The target is the helicase BlpT from Streptococcus.

Target sequence: MNTVLFQARANRLIEDVLKAFQLDKRGTMDELRLEKHLQEILQVLNESTDINRLTIRLEKFYQNASFLIGLGDVQLSEATKRAWRAYDQFHYDQVKPKLLLHGNTRLG

Starting antibody Fv, numbered sequentially along each chain: VH: EVQLVESGGGLVQPGGSLRLSCAASGFTFSSYAMNWVRQAPGKGLEWVSWISEAGDITYYADSVKGRFTISRDNAKNSLSLQMNSLRDEDTAVYYCARDIFTSDFLGLDVWGQGTTVTVSS VL: DIQMTQSPSSVSASVGDRVTITCRASQGKNIVVAWYQQKPGKAPKFLIYANTELDSGVPSRFSGSGSGTDFTLTISSLQPEDFATYYCLQLDVFPFTFGGGTKVEIK

Backbone model:
Amino acid sequence: MNTVLFQARANRLIEDVLKAFQLDKRGTMDELRLEKHLQEILQVLNESTDINRLTIRLEKFYQNASFLIGLGDVQLSEATKRAWRAYDQFHYDQVKPKLLLHGNTRLG
Amino acid sequence: EVQLVESGGGLVQPGGSLRLSCAASGFTFSSYAMNWVRQAPGKGLEWVSWISEAGDITYYADSVKGRFTISRDNAKNSLSLQMNSLRDEDTAVYYCARDIFTSDFLGLDVWGQGTTVTVSS
Amino acid sequence: DIQMTQSPSSVSASVGDRVTITCRASQGKNIVVAWYQQKPGKAPKFLIYANTELDSGVPSRFSGSGSGTDFTLTISSLQPEDFATYYCLQLDVFPFTFGGGTKVEIK
């Protein structure tokens, strides 16, 4: 996948999570943190052209968001869960392999 | 064989309502997000609305927000646009378009022939 | 919202001419652009996605270039079937926005 498509897919999937989540949230601290992570990664996607940097930042975002979704005081509707699963699949299919490839390249 | 067919256009007075439909065939409709795009006579293209594959996430252009409602029925392979409080500036040909979003492709790749909405006293 | 400013609004050209059409996004750094061709009375036809990628069956005389906020569609040698109106579309960030169009006319 070229850099333009990679950024576009990440951006659209995360926008959908944010759109749906903003309708769900009650305003708990963990929900405000999740919203902030979603907003910050969208800013990074809009500003960066370096696929290596984007991949690292997406992994950091994913770890933080997954922690809050799994263990935090966060309310998710079915729409938000569906949007998150779509991003999660993209992250598994497209982001994780790029992290491994870059690590392998540096070691090799 | 991939095909989109719009219907429901017609003449309506300002303040009136119309419901547009788009019938999909030749592909798995529920796997694709969908768009409405319009074109006023002699003018350019204007994006109107988008709906997710499941139908539970929607976006609208500011010009139609609050007046238009996009929806879909995946069991019937049908996309709809409910248009209320119609204005003269809503006069246009309305197209439905399939949103393709894969690892290798991003775009509005399949368009219908369009249906004409005329808002006039 | 991202506004797409497309230029020129029209161009008169002869068969064989090189035609260049530009779009500029009002903001953003990683704008994703598609290009469409439209003939009178017809739905738009998809030409280019992801700034530079030709759709299947599009002749190689068409090319897309650009990144960031500035994008270009080039027809290297204009053919009779290429007289049409061309639109850029930003479809990465909602709301999606079209450029104003460029009408390519026979000289």
């Amino acid at each position: 996948m070229n850099t333009v498509l990679f950024q576009a897919r990440a951006n659209r999937l995360i926008e959908d999570v944010l759109k749906a989540f903003q309708l769900d949230k009650r305003g708990t601290m963990d929900e405000l943190r999740l919203e902030k992570h979603l907003q910050e990664i969208l800013q990074v996607l809009n500003e960066s052209t370096d696929i290596n940097r984007l991949t690292i930042r997406l992994e950091k975002f994913y770890q933080n968001a997954s922690f809050l979704i799994g263990l935090g005081d966060v309310q998710l509707s079915e729409a938000t869960k569906r949007a998150w699963r779509a991003y999660d699949q993209f992250h598994y299919d497209q982001v994780k392999p790029k992290l491994l490839l870059h690590g392998n390249t540096r070691l090799g | 064989e991939v095909q989109l067919v719009e219907s429901g256009g017609g003449l309506v007075q300002p303040g009136g309502s119309l419901r547009l439909s788009c019938a999909a065939s030749g592909f798995t409709f529920s796997s694709y997000a969908m768009n409405w795009v319009r074109q006023a006579p002699g003018k350019g293209l204007e994006w109107v609305s988008w709906i997710s594959e499941a139908g539970d996430i929607t976006y609208y252009a500011d010009s139609v927000k609050g007046r238009f409602t996009i929806s879909r029925d995946n069991a019937k392979n049908s996309l709809s646009l409910q248009m209320n409080s119609l204005r003269d500036e809503d006069t246009a040909v309305y197209y439905c378009a399939r949103d393709i979003f894969t690892s290798d492709f991003l775009g509005l790749d399949v368009w219908g022939q369009g249906t004409t909405v005329t808002v006039s006293s | 919202d991202i506004q797409m400013t497309q230029s020129p609004s029209s161009v008169s050209a002869s068969v064989g001419d090189r035609v260049t059409i530009t779009c500029r996004a009002s903001q953003g750094k990683n704008i994703v652009v598609a290009w469409y061709q439209q003939k009178p009375g017809k739905a738009p036809k998809f030409l280019i996605y992801a700034n530079t990628e030709l759709d299947s069956g599009v002749p190689s005389r068409f090319s897309g270039s650009g990144s960031g906020t500035d994008f270009t569609l080039t027809i290297s040698s204009l053919q009779p079937e290429d007289f049409a109106t061309y639109y850029c579309l930003q479809l990465d960030v909602f709301p999606f926005t079209f450029g104003g169009g460029t009408k390519v006319e026979i000289k």

All structures and binding outcomes here are computed predictions, and none has been measured.

## Trial 1: Heavy-chain Ala54Leu

Checked in silico, heavy-chain Ala54Leu in CDR-H2 looks like a major downgrade. In the starting design, which is the first template, the alanine rests against target Arg82. With leucine, the complex has no reliable predicted arrangement, so there are no new contacts to compare. The larger side chain may simply lack room.

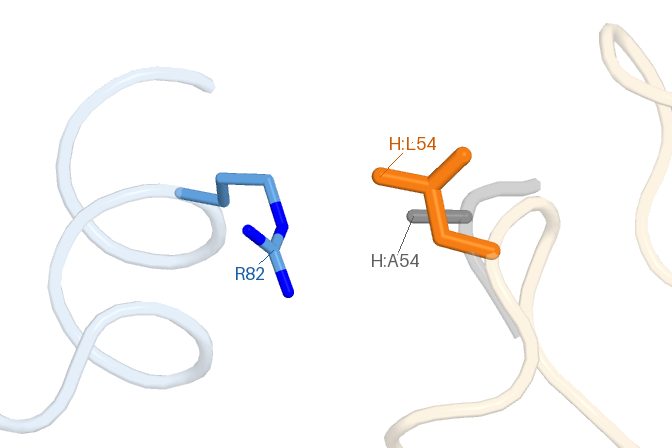
Heavy-chain Ala54Leu beside target Arg82, with the old side chain in gray, the new one in orange and the target in blue. These views use one predicted model apiece and draw its polar contacts as dashes; the text follows the consensus of the predictions, so the two can differ.

## Trial 2: Heavy-chain Phe105Lys

Heavy-chain Phe105Lys in CDR-H3, modelled on the target, is a probable large improvement. Both side chains only graze target Leu5, so their own contacts do not explain it. Elsewhere, light-chain Asn30 now packs against target Asn46, and light-chain Ala50 against target Val4, which suggests that the antibody settles a little differently. This variant becomes the template.

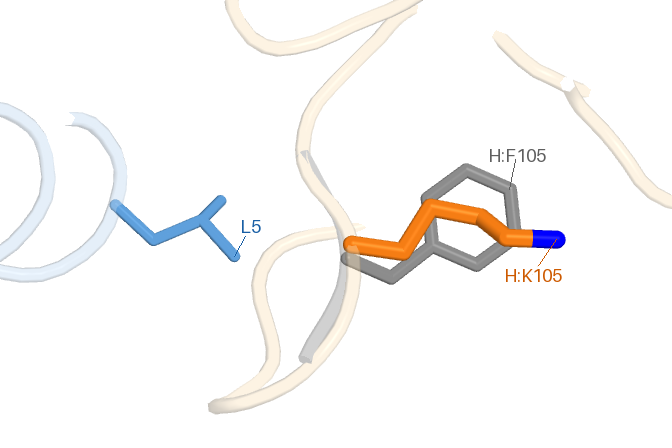
Heavy-chain Phe105Lys with target Leu5.

## Trial 3: Heavy-chain Asp56Tyr

The heavy-chain Asp56Tyr variant shows a predicted loss in affinity. This CDR-H2 aspartate lies against target Ala79 and forms a salt bridge with target Arg82. Tyrosine touches both but has no charge to pair with the arginine, which is the likely cost. Backbone hydrogen bonds from light-chain Asn30 to target Asn46 and from light-chain Phe94 to target Glu15 also disappear. The template keeps aspartate.

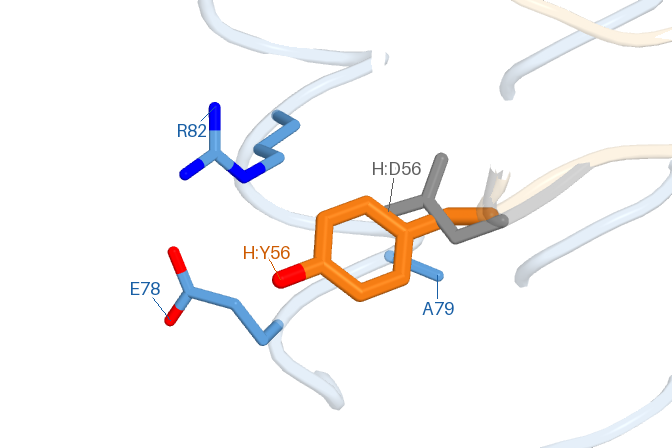
Heavy-chain Asp56Tyr near target Glu78, Ala79 and Arg82.

## Trial 4: Heavy-chain Tyr59Phe

Heavy-chain Tyr59Phe in CDR-H2 is a predicted loss for binding. Tyrosine hydrogen-bonds to target Asp16 and the backbone of target Glu15, and leans on target Lys19. Phenylalanine, the same ring without the hydroxyl, keeps only the lysine contact.

Heavy-chain Thr58 gains a backbone hydrogen bond to that lysine, and light-chain Asn30 trades its contacts with target Asn46 for packing against target Gln7. These shifts apparently do not make up for the hydroxyl, and tyrosine stays.

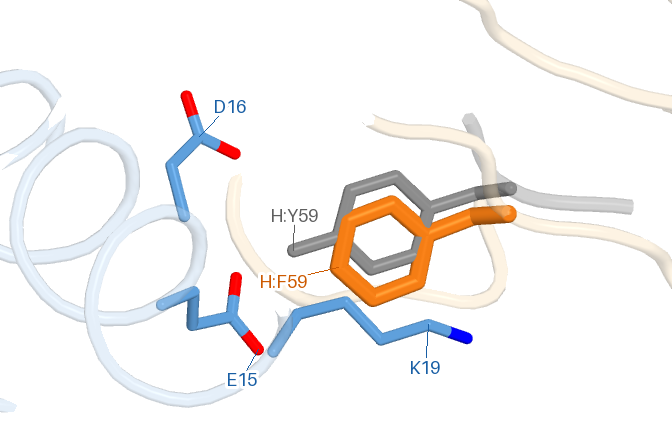
Heavy-chain Tyr59Phe with target Glu15, Asp16 and Lys19.

## Trial 5: Heavy-chain Leu106Gln and light-chain Asn30Ser

The computed summary for heavy-chain Leu106Gln with light-chain Asn30Ser is a large setback. The CDR-H3 leucine packs against target Leu5, which polar glutamine only brushes. The CDR-L1 asparagine hydrogen-bonds to the target backbone at Leu45, Asn46 and Ser48, whereas the shorter serine makes only glancing contacts.

Heavy-chain Phe101 also loses its packing with target Leu13, light-chain Val32 its packing with target Ala8, and light-chain Phe94 its backbone bond to target Glu15. Either substitution could be responsible, and neither is kept.

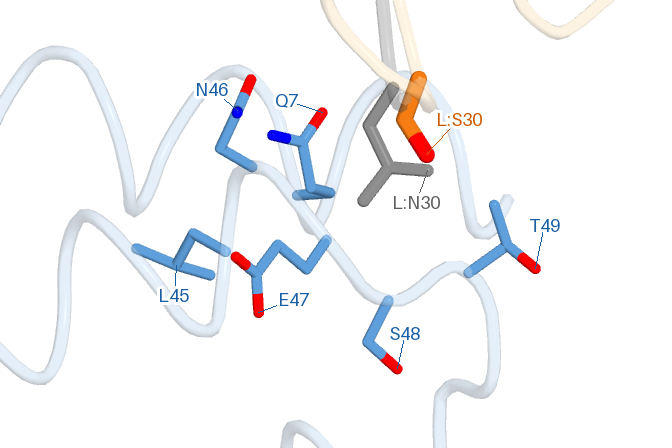
Light-chain Asn30Ser with target Gln7 and the stretch from Leu45 to Thr49.

## Trial 6: Heavy-chain Asp56Lys and Phe101Tyr

For binding to the target, heavy-chain Asp56Lys with Phe101Tyr is predicted to be strongly detrimental. In the template, the aspartate pairs with target Arg82, and the CDR-H3 phenylalanine nestles against target Arg9, Arg12 and Leu13. The variant cannot be placed on the target with confidence. Lysine could repel the arginine, and the added hydroxyl could disturb the ring's fit, but this trial cannot separate the two. Both are dropped.

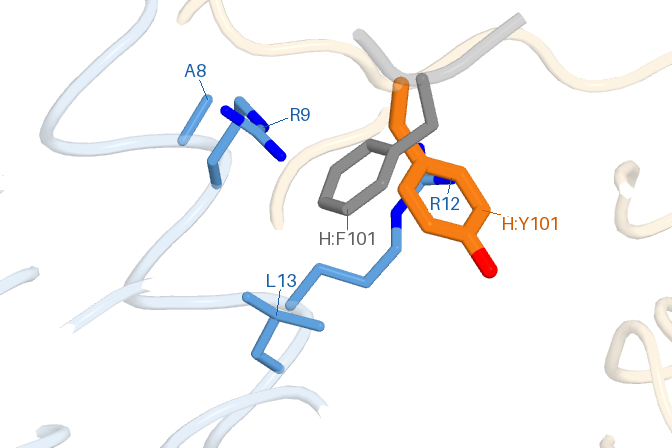
Heavy-chain Phe101Tyr laid onto the earlier design's pose, with target Ala8, Arg9, Arg12 and Leu13.

## Trial 7: Heavy-chain Ser103Glu and light-chain Phe94Asn

Checked in silico, heavy-chain Ser103Glu with light-chain Phe94Asn looks like an upgrade. The CDR-H3 serine only skims the target, while the longer glutamate reaches target Gln94 with a hydrogen bond. In CDR-L3, asparagine keeps the backbone bond to target Glu15 and replaces phenylalanine's packing against it with a further hydrogen bond.

Each substitution gives a polar target residue a polar partner, so both are plausible contributors. They enter the template together.

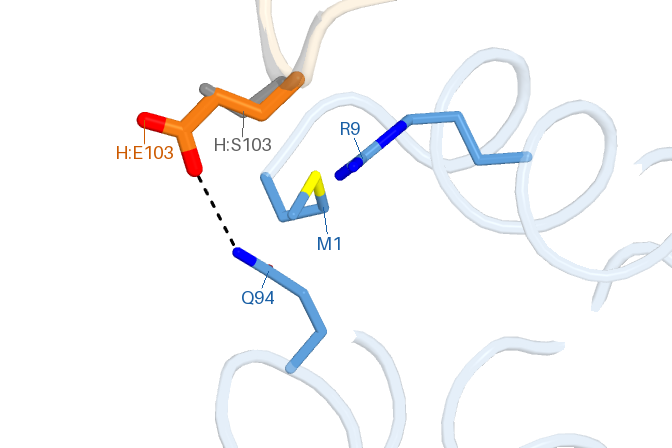
Heavy-chain Ser103Glu with target Met1, Arg9 and Gln94.

## Trial 8: Heavy-chain Phe101Arg

Heavy-chain Phe101Arg, modelled on the target, is a probable severe impairment. The ring's packing against target Arg9, Arg12 and Leu13 is lost. Arginine makes a salt bridge with target Asp16 but also brings its positive charge close to target Arg12, and heavy-chain Leu106 shifts from target Leu5 to Arg12. The new bridge seems a poor trade for the ring's fit, so phenylalanine stays.

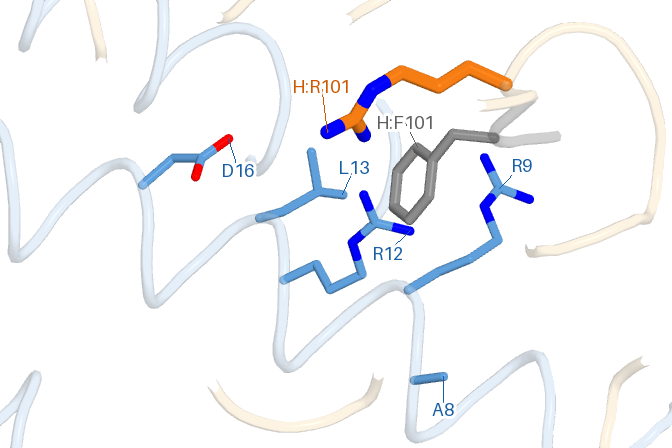
Heavy-chain Phe101Arg among target Arg9, Arg12, Leu13 and Asp16.

## Trial 9: Heavy-chain Phe101Tyr

The variant carrying heavy-chain Phe101Tyr alone shows a large predicted loss in affinity. Tyrosine still lies against target Arg12 but no longer packs with target Arg9 or Leu13. Taken with the arginine result, this suggests a snug, nonpolar site, formed by the leucine and the carbon stems of the target's arginines, where even a hydroxyl fits poorly. The template is unchanged.

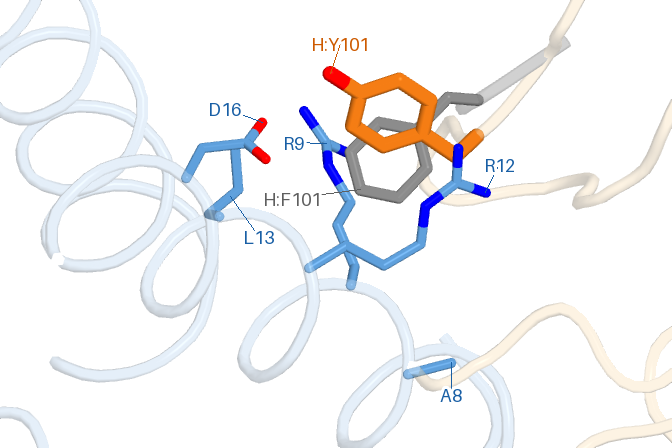
Heavy-chain Phe101Tyr among target Arg9, Arg12, Leu13 and Asp16.

## Trial 10: Heavy-chain Ala54Glu and Lys105Arg

In summary, heavy-chain Ala54Glu with Lys105Arg is a predicted setback. Glutamate might be expected to form a salt bridge with target Arg82, but it only packs there, as alanine does. Arginine, like lysine, hardly reaches target Leu5, and neighbouring heavy-chain Leu106 loses its packing against that residue. The cost cannot be assigned to one substitution, and neither carries forward.

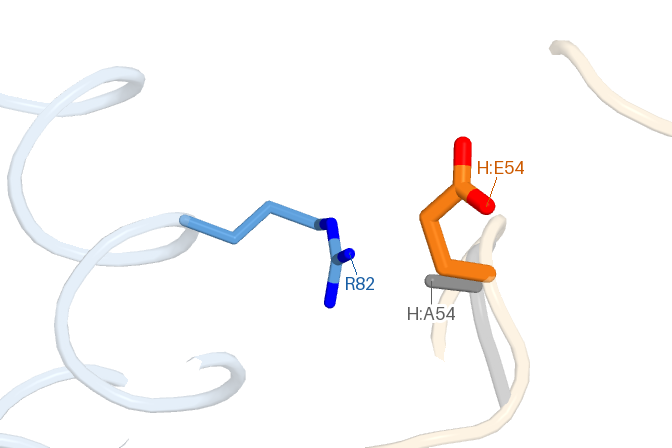
Heavy-chain Ala54Glu beside target Arg82.

## Trial 11: Heavy-chain Ile57Leu

For binding to the target, heavy-chain Ile57Leu in CDR-H2 is predicted to be about neutral. Both side chains sit against target Asp16, Lys19 and Ala20. They share a size and a nonpolar character, and the position of the branch appears to matter little. The template retains isoleucine.

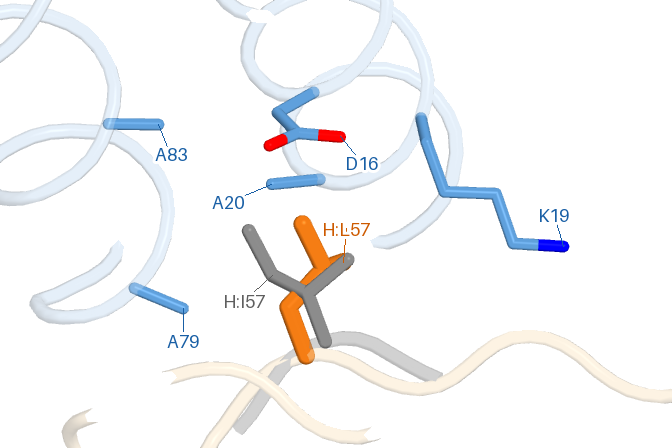
Heavy-chain Ile57Leu with target Asp16, Lys19 and Ala20.

## Trial 12: Heavy-chain Glu103Leu and light-chain Ala50Asp

Checked in silico, heavy-chain Glu103Leu with light-chain Ala50Asp looks like a steep downgrade. No dependable bound structure emerges, so any explanation rests on the old contacts. Leucine cannot reproduce glutamate's hydrogen bond to target Gln94, and aspartate would put a charge where the CDR-L2 alanine meets nonpolar target Val4 and Leu5. Either could hurt, and both are discarded.

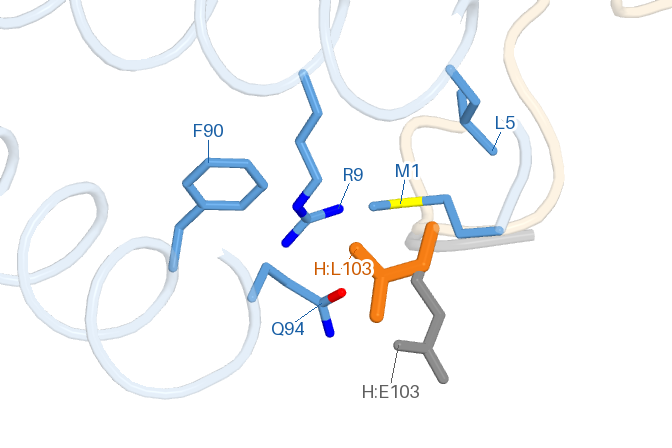
Heavy-chain Glu103Leu with target Met1, Leu5, Arg9, Phe90 and Gln94.

## Trial 13: Light-chain Ala50Met

Light-chain Ala50Met, modelled on the target, is a probable large impairment. Alanine touches both target Val4 and Leu5, while methionine keeps only the leucine. Light-chain Val32 also loses its packing against target Ala8. Since methionine is nonpolar too, size is the likelier problem: it may hold the light chain away from this helix. Alanine stays.

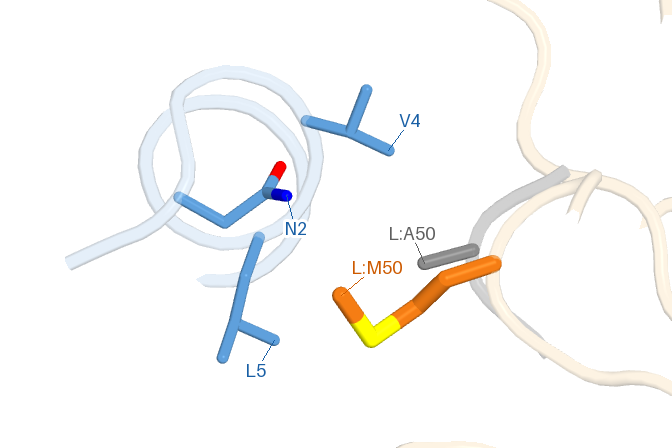
Light-chain Ala50Met near target Asn2, Val4 and Leu5.

## Trial 14: Heavy-chain Asp56Tyr and light-chain Val93Phe

The variant combining heavy-chain Asp56Tyr and light-chain Val93Phe shows a computed loss in affinity. Tyrosine spreads across target Glu78, Ala79 and Arg82 but again gives up the salt bridge, and heavy-chain Ile57 loses its packing with target Lys19. In CDR-L3, phenylalanine only skims target Asn11 and Glu15, as valine does. The result agrees with the tyrosine substitution alone in trial 3, though phenylalanine's share is unknown. Neither is kept.

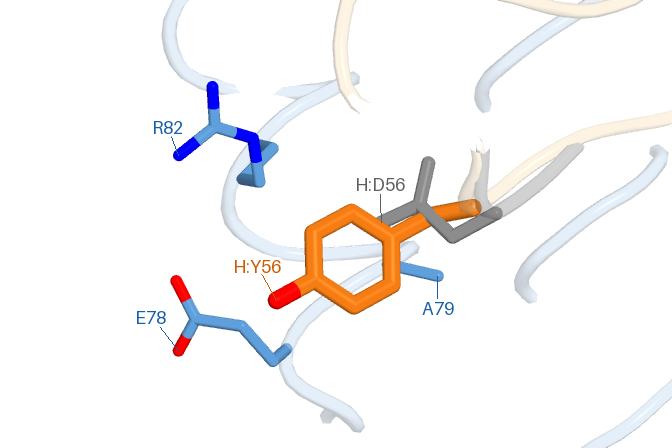
Heavy-chain Asp56Tyr with target Glu78, Ala79 and Arg82.

## Trial 15: Light-chain Gly28Ala and Val32Pro

Light-chain Gly28Ala with Val32Pro, both in CDR-L1, is predicted to be roughly binding-neutral. Glycine's faint touch on target Asn46 gives way to no consistent contact, while proline preserves valine's packing against target Val4 and Ala8.

Light-chain Asn30 loses its hydrogen bonds to the backbone of target Leu45 and Ser48, but gains one to target Gln7 and packs against target Val4. Light-chain Lys29 picks up target Asn46. Gains and losses appear to cancel, and the template stands.

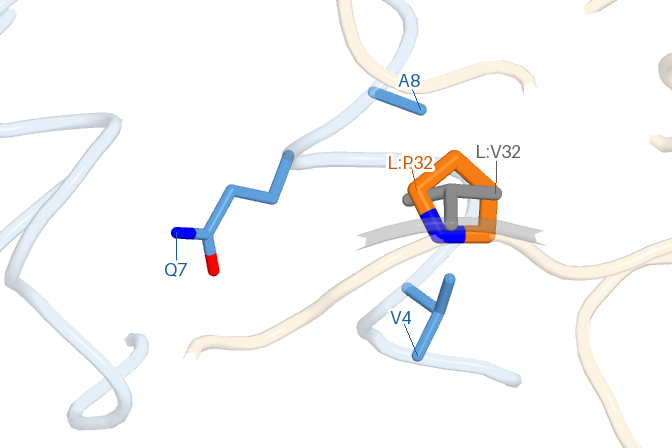
Light-chain Val32Pro with target Val4, Gln7 and Ala8.

## Trial 16: Light-chain Asn94Arg

The computed summary for light-chain Asn94Arg is an improvement. Asparagine hydrogen-bonds to target Glu15. The longer, positively charged arginine forms salt bridges with both target Glu15 and Asp16, lies along target Arg12 and hydrogen-bonds to its backbone. This brings two positive charges close together, but the acidic pair probably more than compensates. Arginine joins the template.

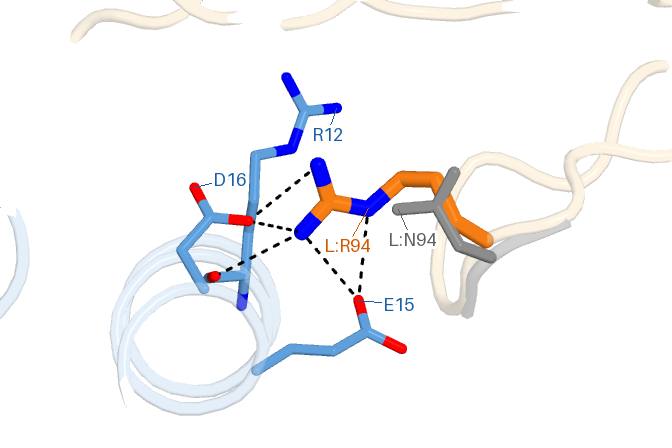
Light-chain Asn94Arg with target Arg12, Glu15 and Asp16.

## Trial 17: Heavy-chain Ile57Tyr and light-chain Asp92Ser

For binding to the target, heavy-chain Ile57Tyr with light-chain Asp92Ser is predicted to be detrimental. Tyrosine adds a hydrogen bond to target Asp16 but gives up isoleucine's packing against target Lys19 and Ala20. Meanwhile, heavy-chain Tyr59 loses its own bond to that aspartate, and light-chain Arg94 loses its bond to the backbone of target Arg12.

In CDR-L3, serine keeps aspartate's backbone bond to target Asn11. The new tyrosine may compete with its neighbours, but an effect of serine cannot be excluded. Neither is kept.

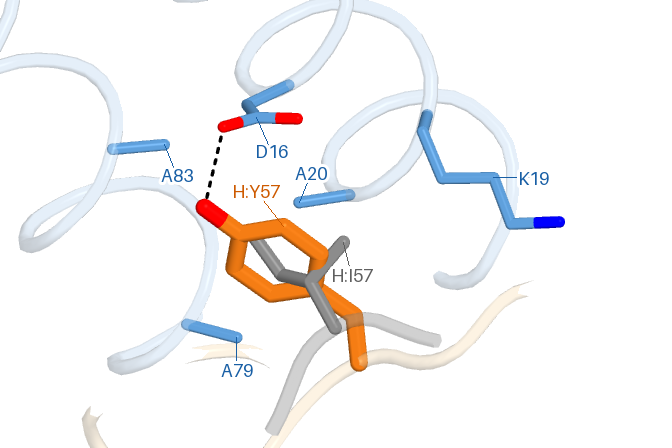
Heavy-chain Ile57Tyr with target Asp16, Lys19 and Ala20.

## The resulting design

The best design in the series carries heavy-chain Ser103Glu and Phe105Lys, plus light-chain Phe94Arg, reached by way of asparagine. It is predicted to bind far better than the start, and its interface is modelled with confidence.

Final sequence: VH: EVQLVESGGGLVQPGGSLRLSCAASGFTFSSYAMNWVRQAPGKGLEWVSWISEAGDITYYADSVKGRFTISRDNAKNSLSLQMNSLRDEDTAVYYCARDIFTEDKLGLDVWGQGTTVTVSS VL: DIQMTQSPSSVSASVGDRVTITCRASQGKNIVVAWYQQKPGKAPKFLIYANTELDSGVPSRFSGSGSGTDFTLTISSLQPEDFATYYCLQLDVRPFTFGGGTKVEIK

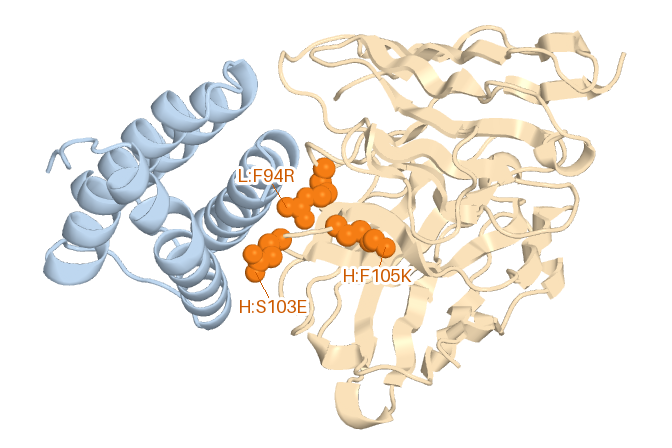
The whole final complex, with the target in pale blue, the binder in pale orange and the side chains that differ from the start as orange spheres.

## What this target wants

The predictions favor a nonpolar ring surrounded by well-matched polar contacts. Heavy-chain Phe101 supplies the ring, against target Arg9, Arg12 and Leu13. Light-chain Arg94 and the hydroxyl of heavy-chain Tyr59 engage target Glu15 and Asp16, while heavy-chain Asp56 pairs with target Arg82. Heavy-chain Asp99 bridges to target Arg12, though no trial tests it.

Around these, the predictions favor small side chains at heavy-chain 54 and light-chain 50, and isoleucine or leucine at heavy-chain 57. Lysine is preferred to phenylalanine at heavy-chain 105, despite little direct contact. Heavy-chain Glu103 and Leu106 and light-chain Asn30 also look worth keeping, although that evidence comes only from paired substitutions.

The changes to avoid are polarity or charge at heavy-chain 101, bulk at the two alanine sites, and loss of the acid at heavy-chain 56 or the hydroxyl at heavy-chain 59. In these models, a new salt bridge or hydrogen bond is no guarantee of a gain when it displaces a good existing fit.